Designing a minibinder against a uracil-DNA glycosylase-like protein

The target was a uracil-DNA glycosylase-like domain-containing protein from Lactobacillales.

Target sequence: MKSGLEPIYDENTKILILGSAPSEKSLELQQYYANKGNQFWKIISESLNTIDPIDYEKRLELLVQNQIGLWDIYSHFDRIGSLDSNFKQTKLNDFDTLLSTASIKLIIANGDKSYQEVLKSTIFEHLTVIKCLSTSGANNGKAQERKIEWNEALQLPFLRE

Starting binder sequence: MNTLTVRKGKDYLILTKDYEEKTATAEFMVNGKKFVYDFTFSDQQDLFDKAEELKKKAKRLAA

Modelled complex:
């Protein structure tokens, strides 16, 4: 069973972006969204009206400065390849420390697998959740629709109760 | 046509919009009651401002 990546956040983080589990390339490099076809960093930079710094540490700095955190839903997983449909066994991350450290206002689920897990969990029941089309290269045929979804999710003023 | 779905517990907003035609439909679920509003907007900020105002209206009517 493979282990996921550590979360990226600080006490000022307000938006938590959740994928399901890292790709094989992301595990190899120990970097979020490192697979060549994945458009996450391009989409985030465009939505924040900035140029992708390319350097991974600068990418993380960009997110944290904009109050955006990263994690995945699964702490441990057994998957054939990198497709979300191929999970065999999974274990969820423990979100208690993150949620007690940062006042998260919005969960953005990067793809449907993460979204469905968030909806099933009582931990996130009180949080606002938006699903965005996965930044995976498999969805590059819907690039404009995806860009609009991510931009809206990142720019939406939080609708309060 | 583009659709944004925002959820919080059993409540939700489904915001369907067309940036070319500048038309939108907001479907709210608030306290088990559904509200549907059709409206127009000038830009993304106006879209979000109008959606927020309609959310407040739906919450008052659902109270």
């Amino acid at each position: 069973m493979k282990s996921g990546l550590e979360p990226i956040y600080d006490e000022n983080t307000k938006i938590l972006i959740l994928g399901s589990a890292p790709s094989e390339k992301s595990l190899e490099l120990q970097q979020y969204y490192a697979n060549k076809g994945n458009q996450f960093w391009k989409i985030i930079s465009e939505s924040l009206n900035t140029i992708d710094p390319i350097d991974y540490e600068k990418r993380l700095e960009l997110l944290v400065q904009n109050q955006i955190g990263l994690w995945d839903i699964y702490s441990h997983f057994d998957r054939i390849g990198s497709l979300d449909s191929n999970f065999k066994q999974t274990k969820l991350n423990d979100f208690d420390t993150l949620l007690s450290t940062a006042s998260i206002k919005l969960i953005i689920a990067n793809g449907d697998k993460s979204y469905q897990e968030v909806l099933k969990s009582t931990i996130f029941e009180h949080l606002t959740v938006i699903k965005c089309l996965s930044t995976s290269g498999a969805n590059n045929g819907k690039a404009q629709e995806r860009k609009i979804e991510w931009n809206e999710a990142l720019q939406l003023p939080f609708l309060r109760e | 046509m583009n659709t944004l779905t925002v959820r919080k517990g059993k409540d939700y907003l489904i915001l369907t919009k067309d940036y070319e035609e500048k038309t939108a439909t907001a479907e709210f679920m608030v306290n088990g009651k559904k509200f549907v509003y059709d409206f127009t907007f000038s830009d993304q900020q106006d879209l979000f401002d109008k959606a927020e105002e309609l959310k407040k209206k739906a919450k008052r009517l659902a109270a």

Every structure and outcome described here was predicted by computation, and none was measured.

Round 1. We begin with phenylalanine in place of the binder's Leu13, a second-strand residue that only grazed the target's Leu159. Predicted binding after this substitution was reduced, so the starting design stayed. The ring rested against the target's Phe158, while the binder's Glu52 came near the target's Glu161. Repulsion between those acids may have outweighed the new contact.

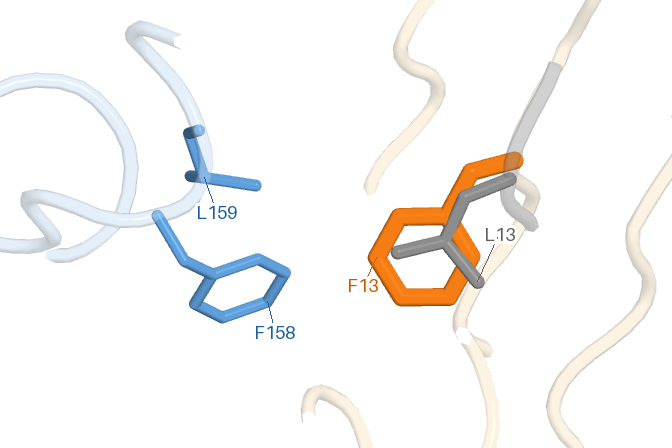
Phenylalanine in place of Leu13, with the target's Phe158 and Leu159; in close-ups the old side chain is gray, the new one orange and the target's residues blue. Throughout, dashed lines are the polar contacts of just the one model drawn; the text counts only contacts that most of the models share.

Round 2. On the binder's first strand, lysine went in place of Arg7 and glutamate in place of Lys8. Arg7 had leaned on the target's Leu119 and made a backbone hydrogen bond with Val129, while Lys8 lay against the target's His126. The pair was predicted to loosen the binder's grip and was dropped. Lys7 kept both interactions, but Glu8 only skimmed target residues Glu125 to Thr128. An acid near Glu125 was a plausible cause, though this round could not separate the substitutions.

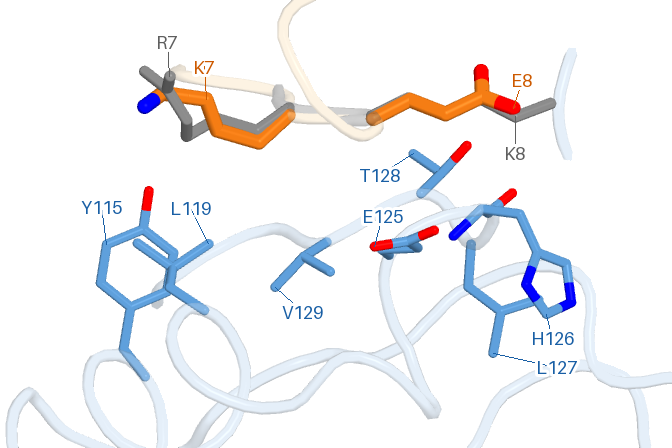
Lysine in place of Arg7 and glutamate in place of Lys8, with target residues including Leu119, Glu125, His126 and Val129.

Round 3. Next came serine in place of Asp18, lysine in place of Glu20, aspartate in place of Glu52 and arginine in place of Lys55. The first two had no lasting target contact. On the binder's helix, Glu52 brushed the target's Arg160, and Lys55 brushed Arg160 and Glu161. The computed verdict was improved binding, and all four substitutions entered the best design so far. Arg55 formed a salt bridge with the target's Glu161 and lay against Phe158, which the binder's Leu13 now met as well. Asp52 sat near the like-charged Glu161, and positions 18 and 20 stayed clear. Arginine can pair with an acid while covering a ring, an attractive explanation, but it was not tested alone.

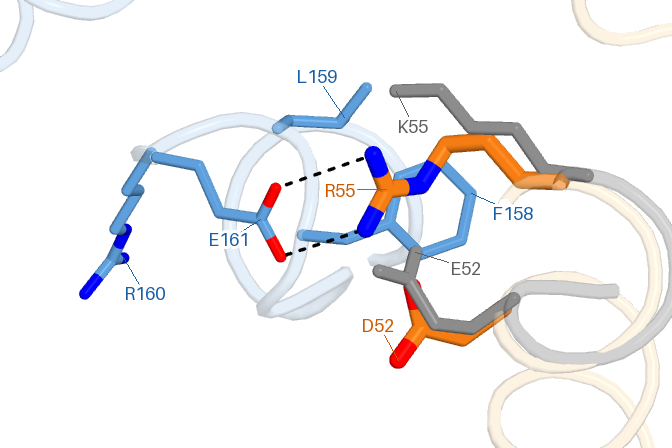
Arginine in place of Lys55 and aspartate in place of Glu52, with the target's Phe158, Leu159, Arg160 and Glu161.

Round 4. The helix then received arginine in place of Gln44, which had hydrogen-bonded to the target's Asn151, and leucine in place of Ala51, which had no steady partner. Versus the best design so far, this variant was predicted to bind about equally well, and it was not kept. Arg44 traded the hydrogen bond for contact with the target's Gln155, and Leu51 reached Leu156 and Phe158, but the binder's Phe48 lost the target's Pro157. The gains and losses may have cancelled.

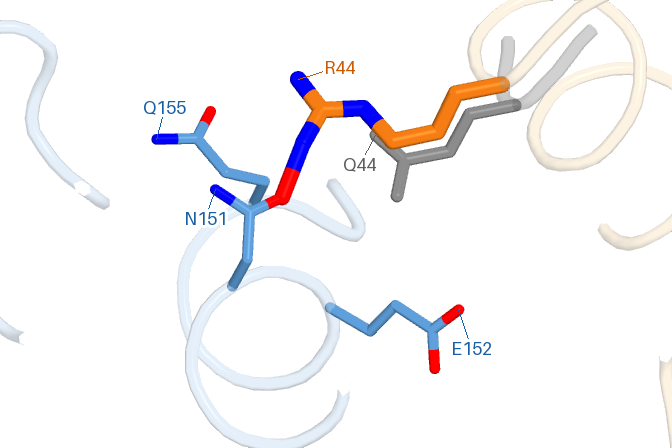
Arginine in place of Gln44, with the target's Asn151, Glu152 and Gln155.

Round 5. Here we had histidine in place of Arg7, the binder residue touching the target's Leu119 and Val129. In the calculations, this was predicted to weaken binding, so arginine stayed. His7 preserved the backbone bond to Val129 and hydrogen-bonded to the target's Tyr115, but gave up Leu119. Perhaps the shorter ring could not replace a long side chain lying across that leucine.

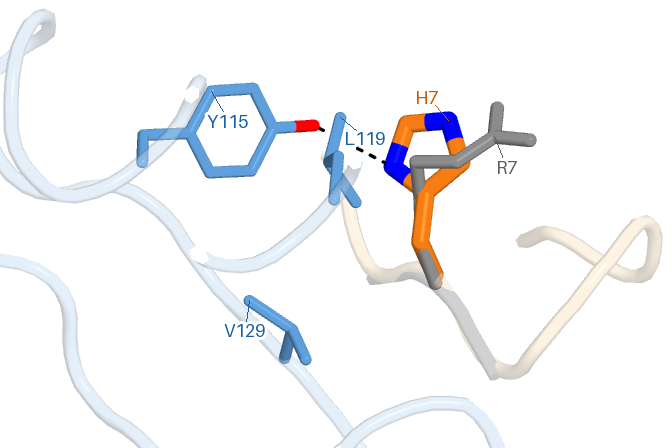
Histidine in place of Arg7, with the target's Tyr115, Leu119 and Val129.

Round 6. Valine went in place of Lys8, which by now rested on the target's His126, Leu127 and Thr128. Carrying valine, the binder was expected to bind much like the best design so far, and lysine was retained. Val8 covered the same residues, and the binder's Leu4 picked up the target's Glu152. This suggested that position 8 did not require a positive charge.

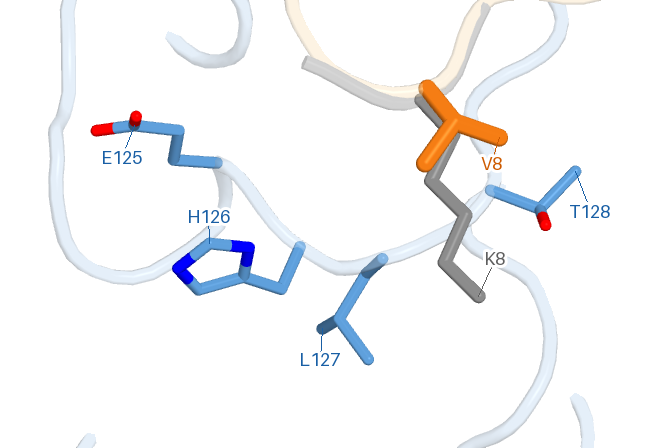
Valine in place of Lys8, with the target's Glu125, His126, Leu127 and Thr128.

Round 7. Now consider tyrosine in place of Leu54, a helix residue with no regular target contact. Modelled binding after the substitution was improved, and Tyr54 joined the best design so far. The tyrosine did not engage the target either, so the contacts left this gain unexplained. An effect on the binder's own fold was one possibility.

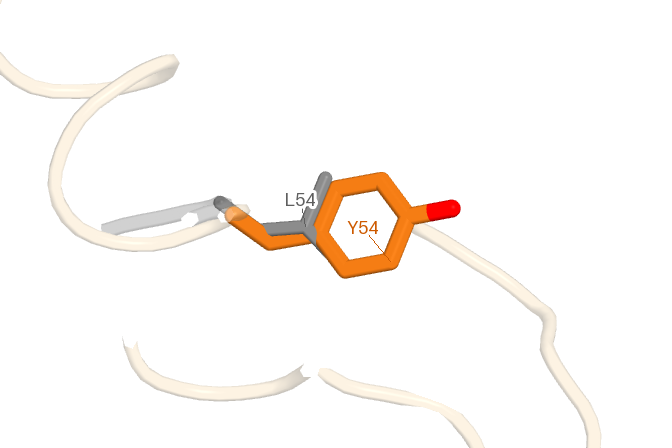
Tyrosine in place of Leu54, with no target residue near enough to be drawn.

Round 8. Nearby on the helix, tyrosine went in place of Ala51, which lightly touched the target's Phe158. This was predicted to loosen the grip greatly, and alanine stayed. Tyr51 did press against Phe158, but the binder's Tyr19 no longer nestled against the target's Glu152. Leucine had been tolerated here alongside another substitution, so the larger, rigid ring may have exceeded the room available.

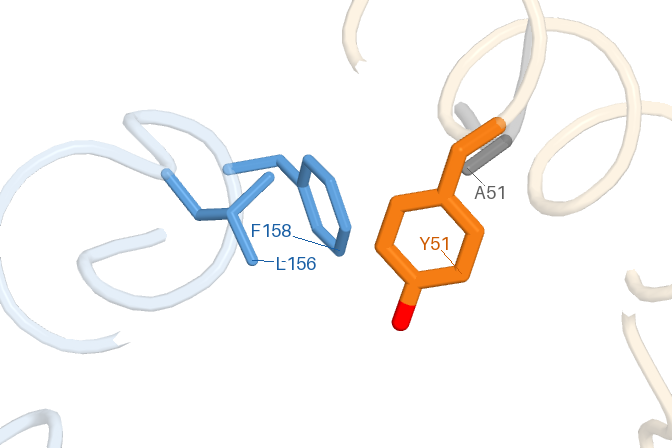
Tyrosine in place of Ala51, with the target's Leu156 and Phe158.

Round 9. This round combined methionine in place of Phe48 with serine in place of Ala51. Phe48 had lain across the target's Glu152, Gln155 and Leu156, and Ala51 at the edge of Phe158. The predicted verdict was sharply reduced binding, and both were discarded. Met48 lost Gln155, while Ser51 still only grazed Phe158. The binder's Leu4 also slipped off the target's Ile130, and its Tyr19 stopped resting on Glu152. Losing a broad ring may have unsettled the interface, though the polar serine could have contributed.

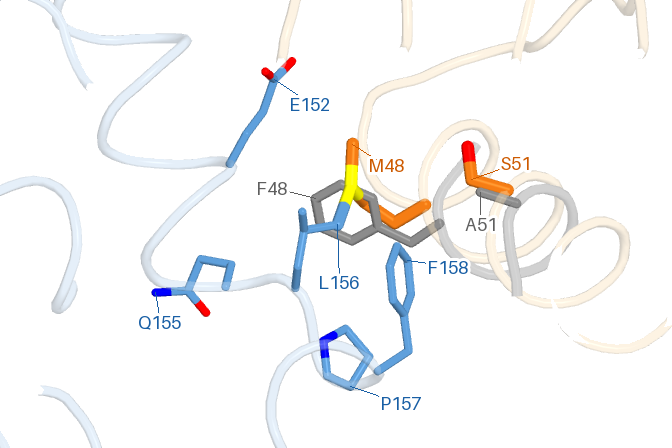
Methionine in place of Phe48 and serine in place of Ala51, with target residues including Glu152, Gln155, Leu156 and Phe158.

Round 10. Glutamate in place of Lys8 returned, this time alone, where lysine contacted the target's His126, Leu127 and Thr128. Against the best design so far, it was computed to bind worse and was set aside. Glu8 again made only glancing contact from Glu125 to Thr128. Since neutral valine had been tolerated, the likely trouble was negative charge near the target's Glu125, which could also account for round 2.

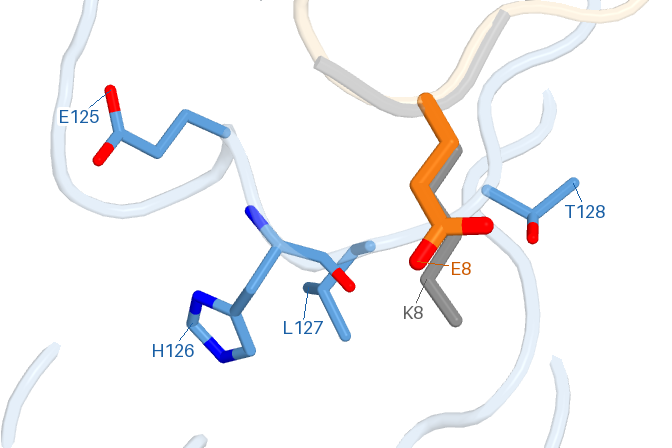
Glutamate in place of Lys8, with the target's Glu125, His126, Leu127 and Thr128.

Round 11. The binder took histidine in place of Lys17, isoleucine in place of Thr23, glutamate in place of Asp52 and lysine in place of Arg55. Lys17 had formed a salt bridge with the target's Glu152, and Thr23 had no stable contact. Asp52 and Arg55 both lay against the target's Phe158, the aspartate near Glu161 and the arginine paired with it. The set was predicted to weaken binding and went no further. His17 offered Glu152 a hydrogen bond instead of the salt bridge, and Ile23 stayed clear. Lys55 still paired with Glu161, but positions 52 and 55 both left Phe158. The binder's Leu4 and Lys8 also lost the target's Ile130 and Thr128, respectively. Any of these losses could have mattered.

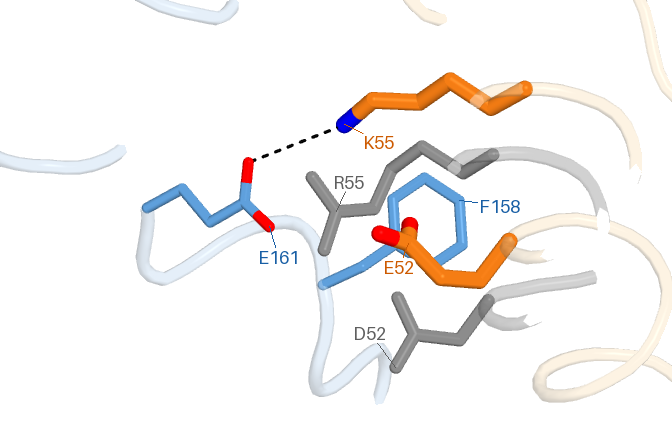
Lysine in place of Arg55 and glutamate in place of Asp52, with the target's Phe158 and Glu161.

Round 12. Isoleucine in place of Thr23 was then tried by itself, at a third-strand position away from the target. With it, the binder was predicted to bind about as well as the best design so far, so threonine remained. Ile23 found no target partner, and its neutrality suggested that the other substitutions had caused the decline in round 11.

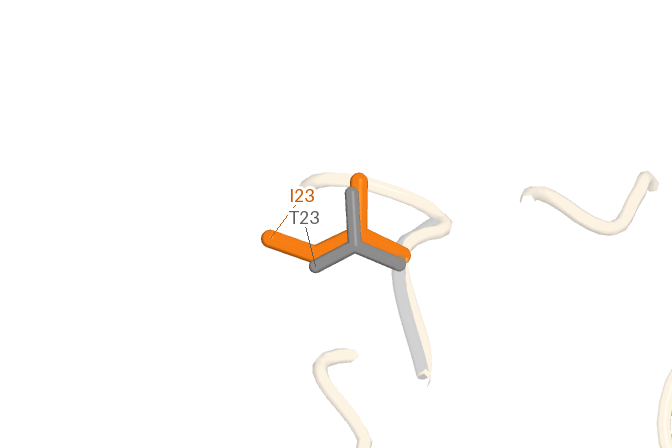
Isoleucine in place of Thr23, with no target residue within drawing range.

Round 13. Isoleucine in place of Thr23 came next together with glycine in place of Ala24. Neither original residue had steady contact with the target. Predicted binding improved, and both were carried into the best design so far. Neither new residue engaged the target. Because isoleucine alone had made little difference, the gain pointed to glycine, by itself or with its neighbor, although the contacts did not reveal why.

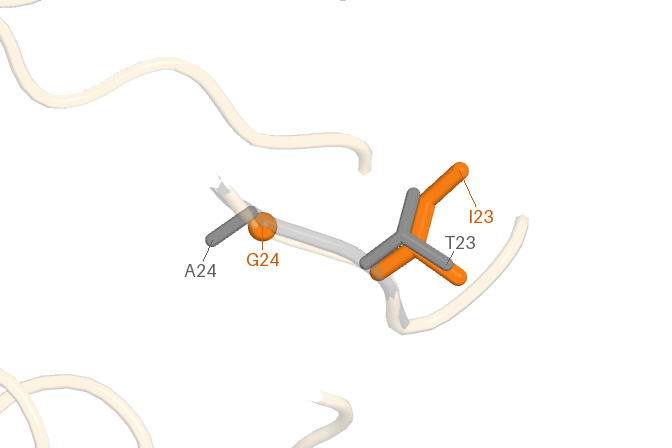
Isoleucine in place of Thr23 and glycine in place of Ala24, with no target residue close enough to show.

Round 14. Back on the first strand, valine went in place of Thr3, which brushed the target's Glu149, and serine in place of Leu4, which sat against Ile130. In the models, the pair loosened the grip, and it was not adopted. Val3 had no steady partner. Ser4 hydrogen-bonded to the target's Glu152, and the binder's Asn2 to Glu149. However, the binder's Tyr19 stopped leaning on Glu152 and its Gln44 lost the bond to Asn151. The new polar contacts apparently did not repay these losses and that of the hydrophobic contact with Ile130.

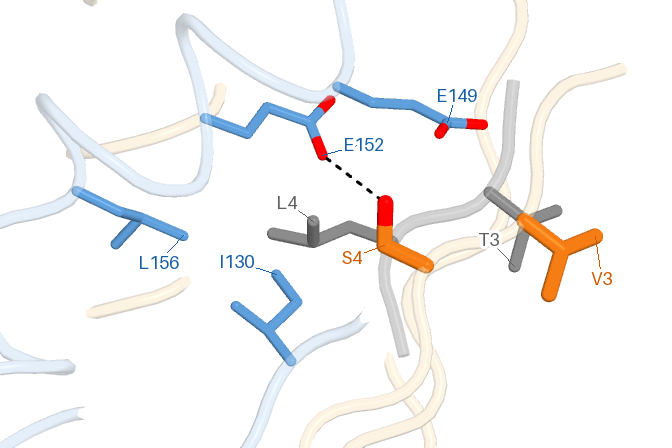
Serine in place of Leu4 and valine in place of Thr3, with the target's Ile130, Glu149, Glu152 and Leu156.

Round 15. This variant had leucine in place of Lys8, arginine in place of Lys17, phenylalanine in place of Tyr19 and methionine in place of Phe48. On the target, Lys8 had touched His126 and Thr128, Lys17 and Tyr19 had both bonded to Glu152, and Phe48 had covered Glu152, Gln155, Leu156 and Pro157. The computed verdict was greatly reduced binding, and none was kept. Arg17 maintained the salt bridge, but Phe19 lacked the hydroxyl to bond with Glu152, Leu8 made only faint contact, and Met48 lost Gln155. The whole binder shifted: its Asn2 and Thr3 found new contacts, while Val6 left the target's Ile130 and Leu159, and Arg7 lost its backbone bond to Val129. Weakening several anchors at once probably allowed that movement.

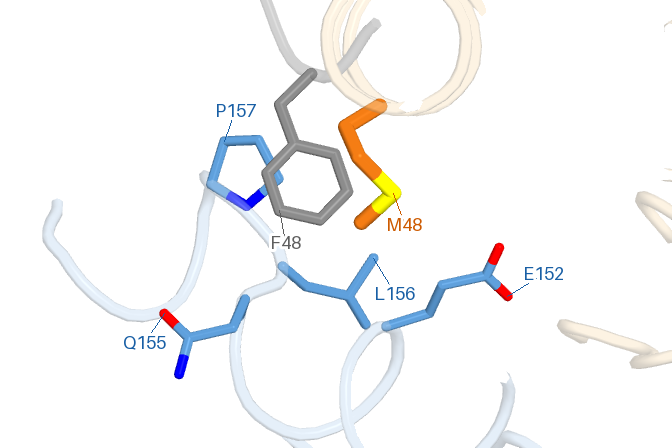
Methionine in place of Phe48, with the target's Glu152, Gln155, Leu156 and Pro157.

Round 16. A single substitution followed, leucine in place of Phe48, whose ring spanned the target's Glu152, Gln155, Leu156 and Pro157. Versus the best design so far, it was predicted to bind far worse, and phenylalanine stayed. Leu48 held only Gln155 and Leu156. The binder's Asp52 reached the target's Pro157, but its Ala51 lost Phe158. Together with the methionine variants, this suggested that the site wanted a broad, flat ring and that hydrophobicity alone was insufficient.

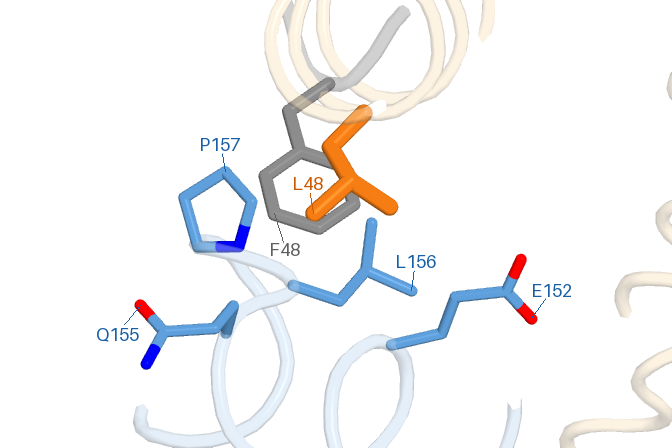
Leucine in place of Phe48, with the target's Glu152, Gln155, Leu156 and Pro157.

Round 17. The first strand received glutamine in place of Asn2, glutamate in place of both Val6 and Arg7, and phenylalanine in place of Lys8. On the target, Asn2 had grazed Glu145 and Ile148, Val6 had rested on Ile130 and Leu159, Arg7 had bonded to the Val129 backbone, and Lys8 had met His126 and Thr128. These substitutions were predicted to weaken binding severely and were rejected. The binder could not be placed reliably, so no new contacts could be read. A charge facing Ile130 and Leu159 would be costly, but individual effects were unresolved.

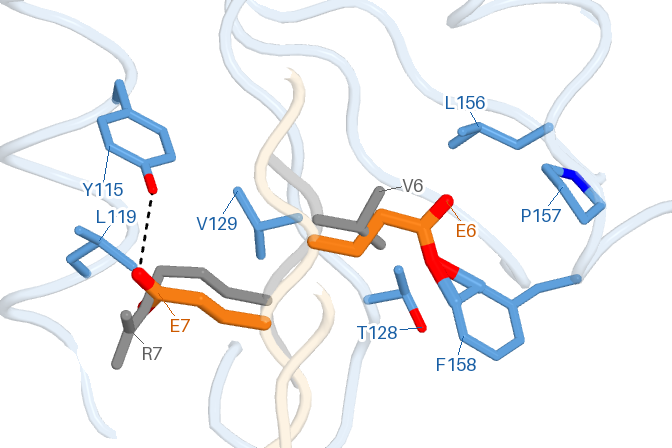
Glutamate in place of both Val6 and Arg7, with target residues including Leu119, Thr128, Val129 and Phe158.

Round 18. Here isoleucine went in place of Asn2, phenylalanine in place of Leu4, isoleucine in place of Leu13 and phenylalanine in place of Lys17. Asn2 had skimmed the target's Glu145 and Ile148, the leucines had contacted Ile130 and Phe158 respectively, and Lys17 had paired with Glu152. So altered, the binder was expected to bind far worse than the best design so far, which stood. Again its position on the target was uncertain. Phenylalanine could not supply the salt bridge, and the other substitutions may have spoiled the hydrophobic fit.

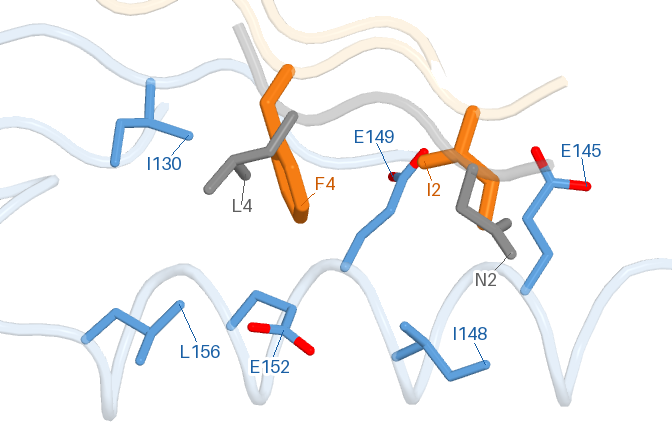
Phenylalanine in place of Leu4 and isoleucine in place of Asn2, with target residues including Ile130, Glu145, Ile148 and Glu152.

The best design overall came from round 13. It carried Ser18, Lys20, Ile23, Gly24, Asp52, Tyr54 and Arg55, had a confidently modelled interface, and was predicted to bind far better than the starting design.

Final binder sequence: MNTLTVRKGKDYLILTKSYKEKIGTAEFMVNGKKFVYDFTFSDQQDLFDKADEYRKKAKRLAA

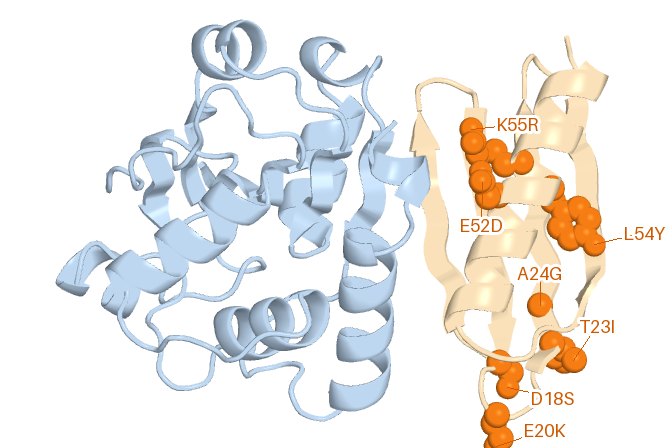
The whole final complex, with the target in pale blue, the binder in pale orange and the side chains that differ from the start as orange spheres.

So what did this target want? The predictions favored a binder strand running alongside the target's own, with backbone hydrogen bonds from Arg7 to the target's Val129 and from Gly9 to Glu125. They favored aliphatic residues at binder positions 4 and 6 against the target's Ile130, arginine over histidine at 7, and lysine or valine at 8.

Along the target's neighboring helix, the favored arrangement centered on the binder's Phe48 covering Glu152, Gln155, Leu156 and Pro157. The binder's Lys17 and Tyr19 supplied a positive charge and a hydroxyl for Glu152, and Gln44 bonded to Asn151. Around the target's Phe158, the predictions favored the binder's Leu13, Ala51, Asp52 and Arg55, the last also pairing with Glu161. Several of these preferences rested on grouped substitutions and were less certain.

The predictions argued against an acid at binder position 8, aromatic rings at 13 or 51, and giving up the ring at 48. An added contact often failed to pay for those it disturbed, while Tyr54 and the Ile23 and Gly24 pair improved predicted binding without any steady contact with the target.